# Nanobody substitutions against a Novosphingobium mechanosensitive ion channel family protein

Target: MAGSLKKLTYGDSEGRIVLPVGVAYGSEPEKVRKLLADIAVSHEKVLGDPPPRVVIDTLGDNAINLNLLCFLGDVNQRMTVRSDLYFAIIKALDEVGISIPYPQRELWLHDARMPQAAKDL

Starting nanobody binder (both chains numbered sequentially): QVQLAESGGGLVQPGGSLRLSCSASGGDGEIHIMGWYRQAPGKQRELVASILMASPSFTNYADSVKGRFTISRDNVEKRVYLEMNNLKPEDTAVYYCNAIQDGTKYWGQGTQVTVSS

A model of the two together, with the target as the first chain:
């Protein structure tokens, strides 16, 4: 595992969690970074030292892929905190108008529900 | 630096109500989250409630206050409120306003809430 040294420094088994988050191209990455970091800092189980970090992981075909990295004081709560943070992130991105990319085919099918006025013809 | 100004604490009988208010000013950048923490003598500071400033529907409450306390906000004025109903002696604490800007937590000076017969 010669390439795993970087990974072992911040692995989940040492109280760190990593939350991948994809946002649409056209989003301002620095605004997203600040929002995600603030959400993590607001969670009572997330440590402030080391502080949460947000990094761009990849520039994907449909999304800017970010990683939110946090540390927990109690590793036994990792699944709960991860879920709490994802619920908060999804809601926050929606409320501030930052799109989470959606496959075009799936989005088109949802939009096939015609406006009520069109249905009344 | 974000500055927080709190008001609304006091002495109240069990079953009574209080409304806390806090305003944020200063600092460079967006305040995404504001909230309230409390600290009783000899205990650690704990979250009471928090709210996303962009959305009134995104709130978070400690289990001990759910159904009794309501957090709300005014994002234009950067104000947060805590409506505390059906207060109990165990709610006695110093209540601190909190704001988060660019990953840093900021705190008010605290306001005392005392619930006693």
């Amino acid at each position: 595992m010669a390439g795993s040294l970087k990974k072992l420094t911040y692995g989940d088994s040492e109280g760190r969690i990593v939350l991948p988050v994809g946002v649409a191209y056209g989003s301002e990455p620095e605004k997203v970074r600040k929002l995600l970091a603030d959400i993590a800092v607001s969670h009572e189980k997330v440590l402030g030292d080391p502080p949460p970090r947000v990094v761009i992981d990849t520039l994907g075909d449909n999304a800017i892929n970010l990683n939110l990295l946090c540390f927990l004081g109690d590793v036994n709560q990792r699944m709960t905190v991860r879920s709490d943070l994802y619920f908060a992130i999804i809601k926050a991105l929606d409320e501030v108008g930052i799109s989470i990319p959606y496959p075009q085919r799936e989005l088109w099918l949802h939009d096939a529900r015609m406006p009520q006025a069109a249905k009344d013809l | 630096q974000v500055q927080l100004a709190e008001s609304g604490g006091g002495l109240v009988q069990p079953g009574g109500s209080l409304r806390l208010s806090c305003s944020a000013s200063g600092g460079d950048g967006e305040i995404h989250i504001m909230g309230w923490y409390r600290q009783a003598p000899g205990k650690q500071r704990e979250l009471v409630a928090s709210i996303l400033m962009a959305s009134p529907s995104f709130t978070n409450y400690a289990d001990s206050v759910k159904g009794r306390f309501t957090i709300s906000r005014d994002n234009v004025e950067k104000r947060v409120y805590l409506e505390m109903n059906n207060l109990k002696p165990e709610d006695t604490a110093v209540y601190y306003c909190n704001a988060i800007q660019d990953g840093t937590k900021y705190w008010g000076q605290g306001t005392q809430v005392t619930v006693s017969s």

Every structure and binding effect here is a computed estimate, and none has been measured.

## L52→F

Q: The binder's L52, in CDR2, rests against target A92. After L52→F, does predicted binding go down?

A: No, it stays about level, so the starting design remains the current lead. The ring also reaches target L35, E95 and V96, but binder S57 loses its hydrogen bond to target K91, perhaps cancelling the benefit.

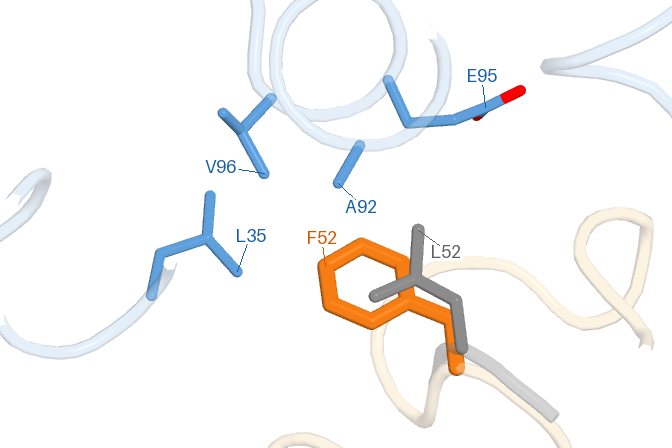
L52→F beside target L35, A92, E95 and V96, with the old side chain gray, the new one orange and target residues blue. Only one of the repeated predictions is pictured each time, with dashes for its possible hydrogen bonds; the description keeps to bonds found in a majority of the models.

## L52→F + F58→N

Q: Binder L52 touches target A92, while F58, also in CDR2, lies against target A88 and K91. Is this mutant predicted to be affinity-enhancing, affinity-reducing or neutral?

A: Strongly enhancing, and it becomes the current lead. F52 covers target L35, A92 and V96, while N58 touches target K91 and hydrogen-bonds to E95. Since L52→F alone changes little, F58→N probably drives the gain, at least alongside F52. An amide suits these charged neighbours.

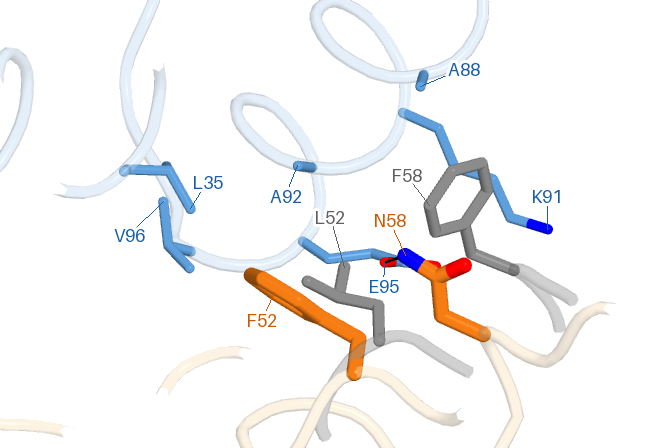
L52→F + F58→N near target L35, K91, A92, E95 and V96.

## G103→Q

Q: In CDR3, binder G103 hydrogen-bonds through its backbone to target D38. Say we introduce G103→Q: gain, loss or no real change in modelled binding?

A: A loss, so the current lead stays. Q103 keeps that bond and meets target A37 and V41, but binder D102 loses its contacts with target R33, K34 and D38. The long side chain may displace its neighbour.

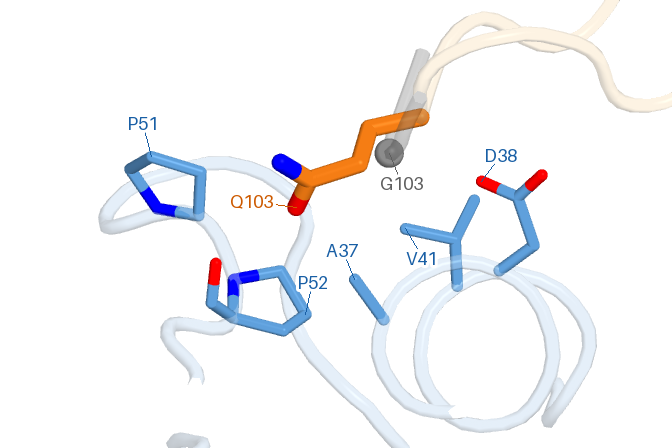
G103→Q near target A37, D38 and V41.

## G103→A

Q: Binder G103 offers target D38 only a backbone hydrogen bond. Does G103→A make a better or worse predicted binder?

A: A better one, and it becomes the current lead. The bond persists and binder I33 gains contact with target I39, although binder D102 loses its salt bridge to target R33. A methyl group may steady the loop without glutamine's bulk.

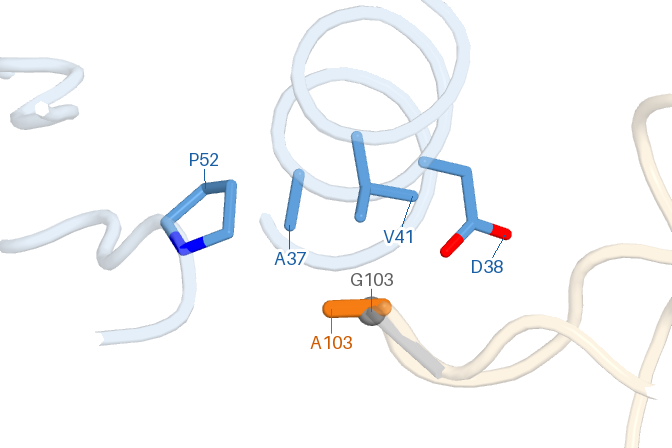
G103→A near target A37, D38 and V41.

## N58→L

Q: Binder N58 touches target K91 and hydrogen-bonds to E95. Is it true that N58→L is expected to bind more poorly than the current lead?

A: Yes, and it is dropped. Leucine touches both residues but cannot form the hydrogen bond. With phenylalanine also faring worse here, the position appears to favor a polar group.

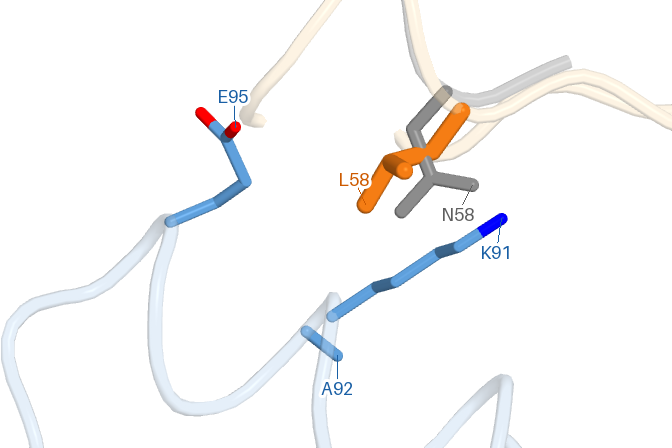
N58→L beside target K91, A92 and E95.

## I100→N

Q: Binder I100, in CDR3, sits against D38, V41 and S42 on a target helix. Should we worry about I100→N?

A: Yes, predicted binding falls sharply, and I100 stays. Asparagine retains target V41 and hydrogen-bonds to S42, but loses D38. Even with the salt bridge from binder D102 to target R33 restored, polar bonds seem a poor trade for isoleucine's hydrophobic packing.

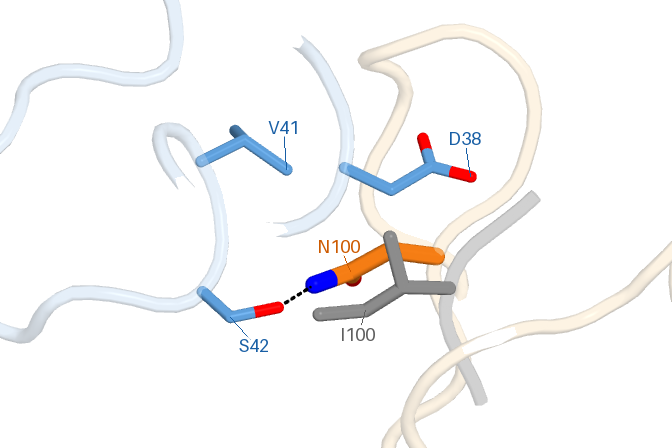
I100→N beside target D38, V41 and S42.

## D102→E

Q: Binder D102 makes a backbone hydrogen bond to target D38. Does D102→E lower predicted binding?

A: No, it stays roughly level, and the current lead is unchanged. Glutamate keeps the bond and forms a salt bridge with target K34, while binder I33 loses target I39. The changes may offset each other, or water may weaken the charge pair.

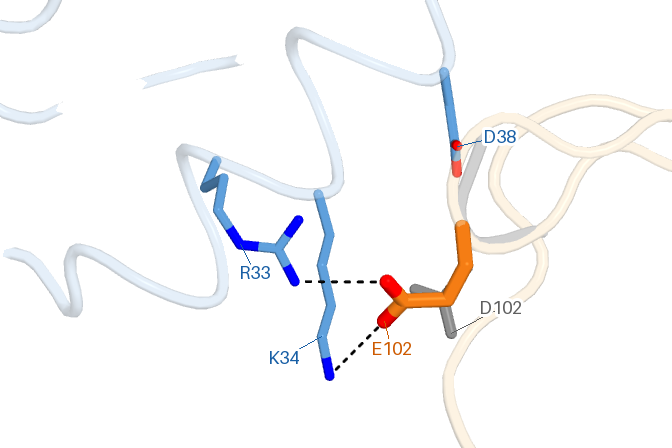
D102→E near target R33, K34 and D38.

## A54→M

Q: Binder A54, in CDR2, only grazes target V96. Would you class A54→M as enhancing, reducing or neutral for predicted affinity?

A: Strongly reducing, so A54 stays. Methionine gains no more hold on V96. Binder S57 picks up hydrogen bonds to target K91 and E95, but binder F52 and N58 both lose E95. The extra bulk probably rearranges CDR2.

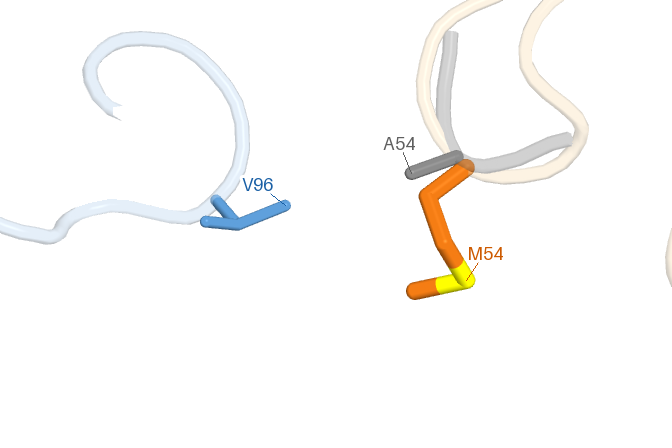
A54→M beside target V96.

## F52→I + I100→T

Q: Binder F52 now spans target L35, A92, E95 and V96, and binder I100 covers target D38, V41 and S42. With both substituted, does modelled binding gain, lose or hold?

A: It loses heavily, and neither substitution is kept. I52 touches only target I39, and binder N58 loses target E95. T100 retains target D38 and V41 and hydrogen-bonds to S42. Reduced hydrophobic coverage is a plausible cause, but the two effects cannot be separated.

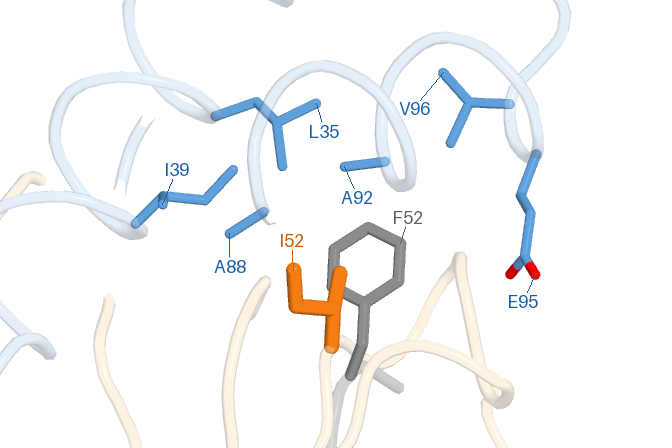
F52→I among target L35, I39, A92, E95 and V96.

## D102→Y + K105→Y

Q: In the binder's CDR3, D102 bonds through its backbone to target D38, and K105 leans on target V41. Do two tyrosines make a better or worse predicted binder?

A: A much worse one, so the current lead stands. Y102 keeps the bond and touches target K34, while Y105 hydrogen-bonds to the backbone of target V41. However, the binder shifts, its I33 leaving target I39 and its L47 leaving target E44. One or both rings may not fit the original pose.

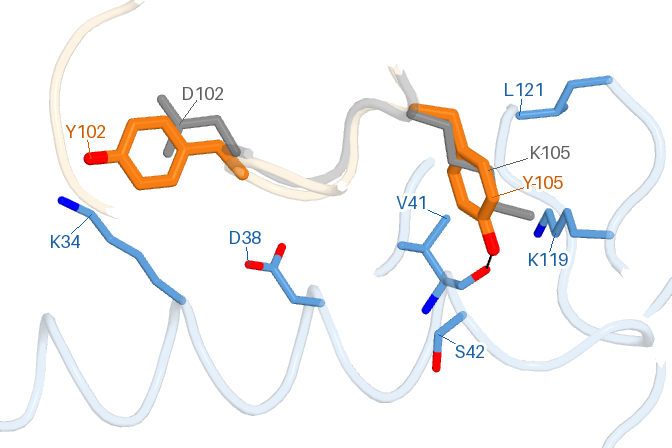
D102→Y + K105→Y near target K34, D38, V41 and S42, with the old binder overlaid on the new pose.

## F52→T + S57→D

Q: Binder F52 contacts target L35, A92, E95 and V96, whereas binder S57 just brushes target K91 and E95. Is a colleague right to expect weaker binding from this mutant?

A: Yes, the prediction is far weaker, and the mutant is discarded. It has no reliable placement on the target, so contacts cannot explain the result. Losing the ring or placing an acid near target E95 could each contribute.

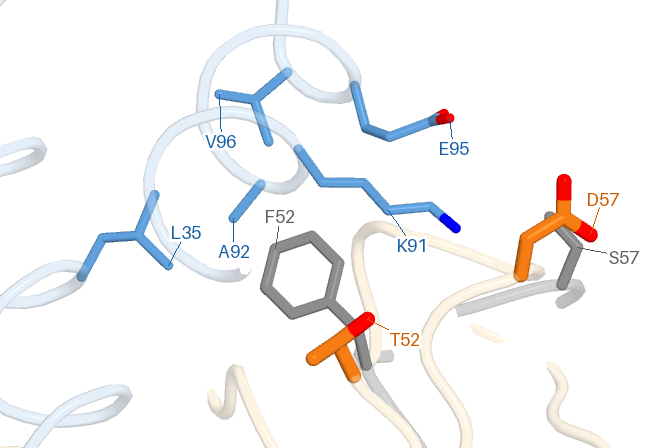
F52→T + S57→D near target L35, K91, A92, E95 and V96.

## I33→F

Q: Binder I33, in CDR1, touches target I39. Might I33→F wreck binding?

A: No, it is predicted to enhance it, and this mutant becomes the current lead. The ring spreads across target D38, I39 and S42, and binder H32 gains packing against D38. The broader side chain probably covers this helix face more fully.

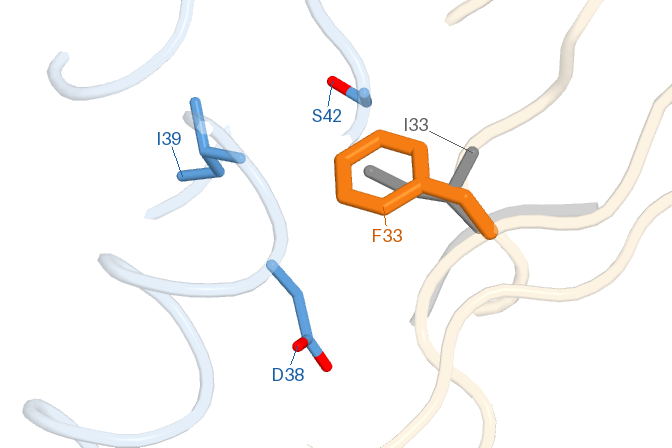
I33→F against target D38, I39 and S42.

## S57→K

Q: Binder S57 scarcely reaches target K91 and E95. After S57→K, does expected binding drop?

A: No, it is about the same, and S57 stays. Lysine only skims target K91 and forms no salt bridge with E95, suggesting that this position is peripheral.

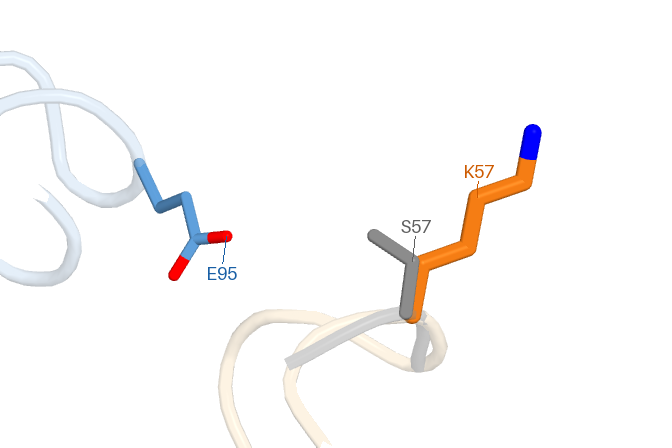
S57→K near target E95.

## F33→I + K105→R

Q: Binder F33 covers target D38, I39 and S42, and binder K105 touches target V41. Is this pair of substitutions predicted to enhance affinity, reduce it or be neutral?

A: It reduces it greatly, so the current lead holds. I33 misses target I39, while R105 adds hydrogen bonds to the backbone of target V41 and S42. Undoing the favorable I33→F probably explains part of the drop, and arginine may add to it despite its new bonds.

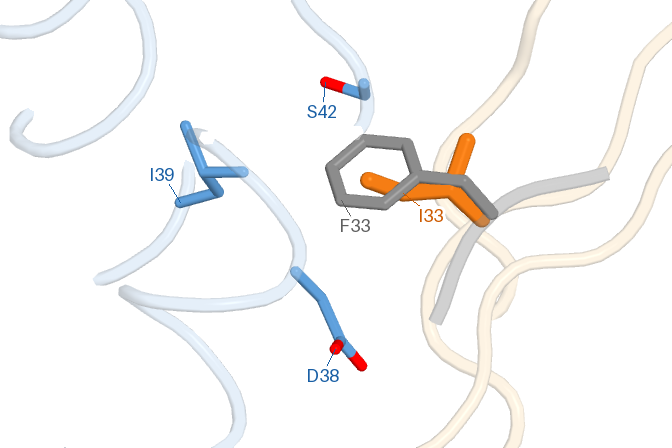
F33→I beside target D38, I39 and S42.

## H32→K + A103→E

Q: Binder H32, in CDR1, touches target K34 and L35 and hydrogen-bonds to D38, as does the backbone of binder A103. With both replaced, is the prediction a gain, a loss or no real change?

A: A large loss, and neither is carried forward. E103 gains a salt bridge to target R33, but K32 loses target K34 and the hydrogen bond to D38. Binder D102 loses its D38 bond too. Disrupting this network likely matters, though either substitution could be responsible.

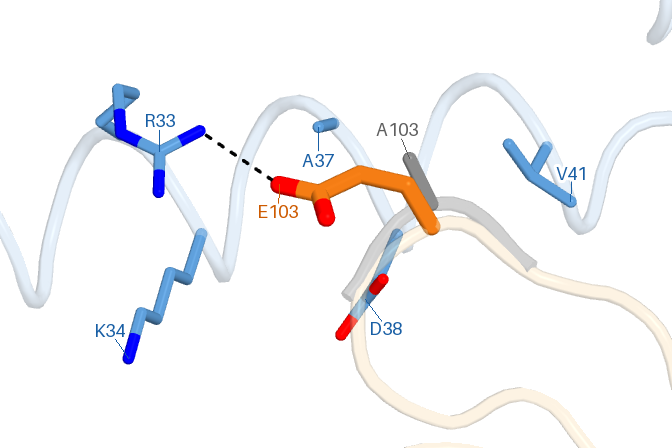
A103→E near target R33, K34, A37 and D38.

## H32→L

Q: Binder H32 packs against target K34, L35 and D38 and hydrogen-bonds to the last. Does H32→L alone give a better or worse modelled binder?

A: A far worse one, so H32 stays. Leucine still touches target L35 and D38 but loses K34, and the hydrogen bonds from binder positions 32 and 102 to D38 both vanish. Histidine's polar ring appears to help organize this site.

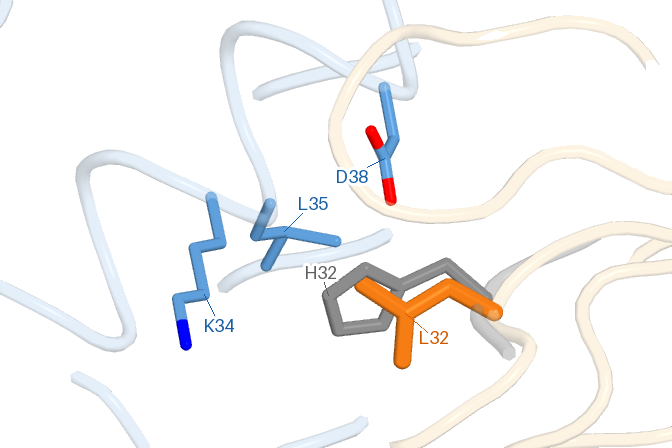
H32→L beside target K34, L35 and D38.

## The resulting design

The best design carries I33→F + L52→F + F58→N + G103→A. It is predicted to bind far better than the starting nanobody, with a confidently modelled interface.

Final sequence: QVQLAESGGGLVQPGGSLRLSCSASGGDGEIHFMGWYRQAPGKQRELVASIFMASPSNTNYADSVKGRFTISRDNVEKRVYLEMNNLKPEDTAVYYCNAIQDATKYWGQGTQVTVSS

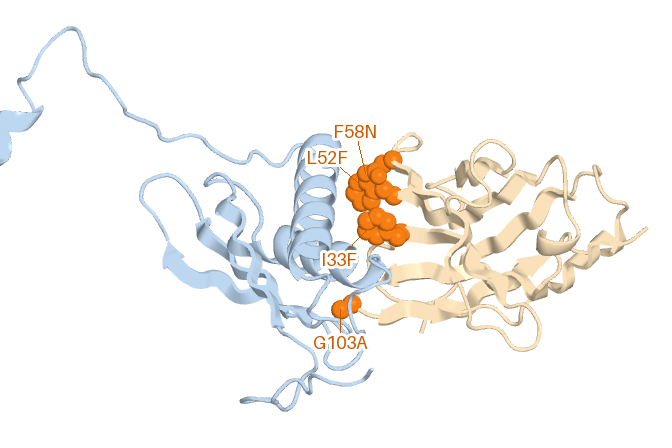
The whole final complex, with the target pale blue, the binder pale orange and side chains that differ from the start as orange spheres.

## What this target wants

The predictions favor a binder that grips two helical stretches. Along target K34 to S42, they favor histidine at binder position 32, an aromatic ring at 33 and hydrophobic isoleucine at 100. Target D38 is the hub, bonding with binder H32 and the backbones at 102 and 103. Alanine does best at 103, and either acid serves at 102.

Along target K91 to V96, they favor asparagine at binder position 58, hydrogen-bonding to target E95 as the unvaried binder S55 also does. Phenylalanine at 52 reaches both stretches, although on its own it matches leucine. Position 57 tolerates serine or lysine.

The predictions argue against long side chains at binder positions 54 and 103, a polar residue at 100, and nonpolar ones at 32 or 58. Smaller residues at 52 and replacements for K105 fare badly too, though only tested in pairs. No added salt bridge brings a predicted gain, so preserving packing and the hydrogen bonds to target D38 and E95 comes first.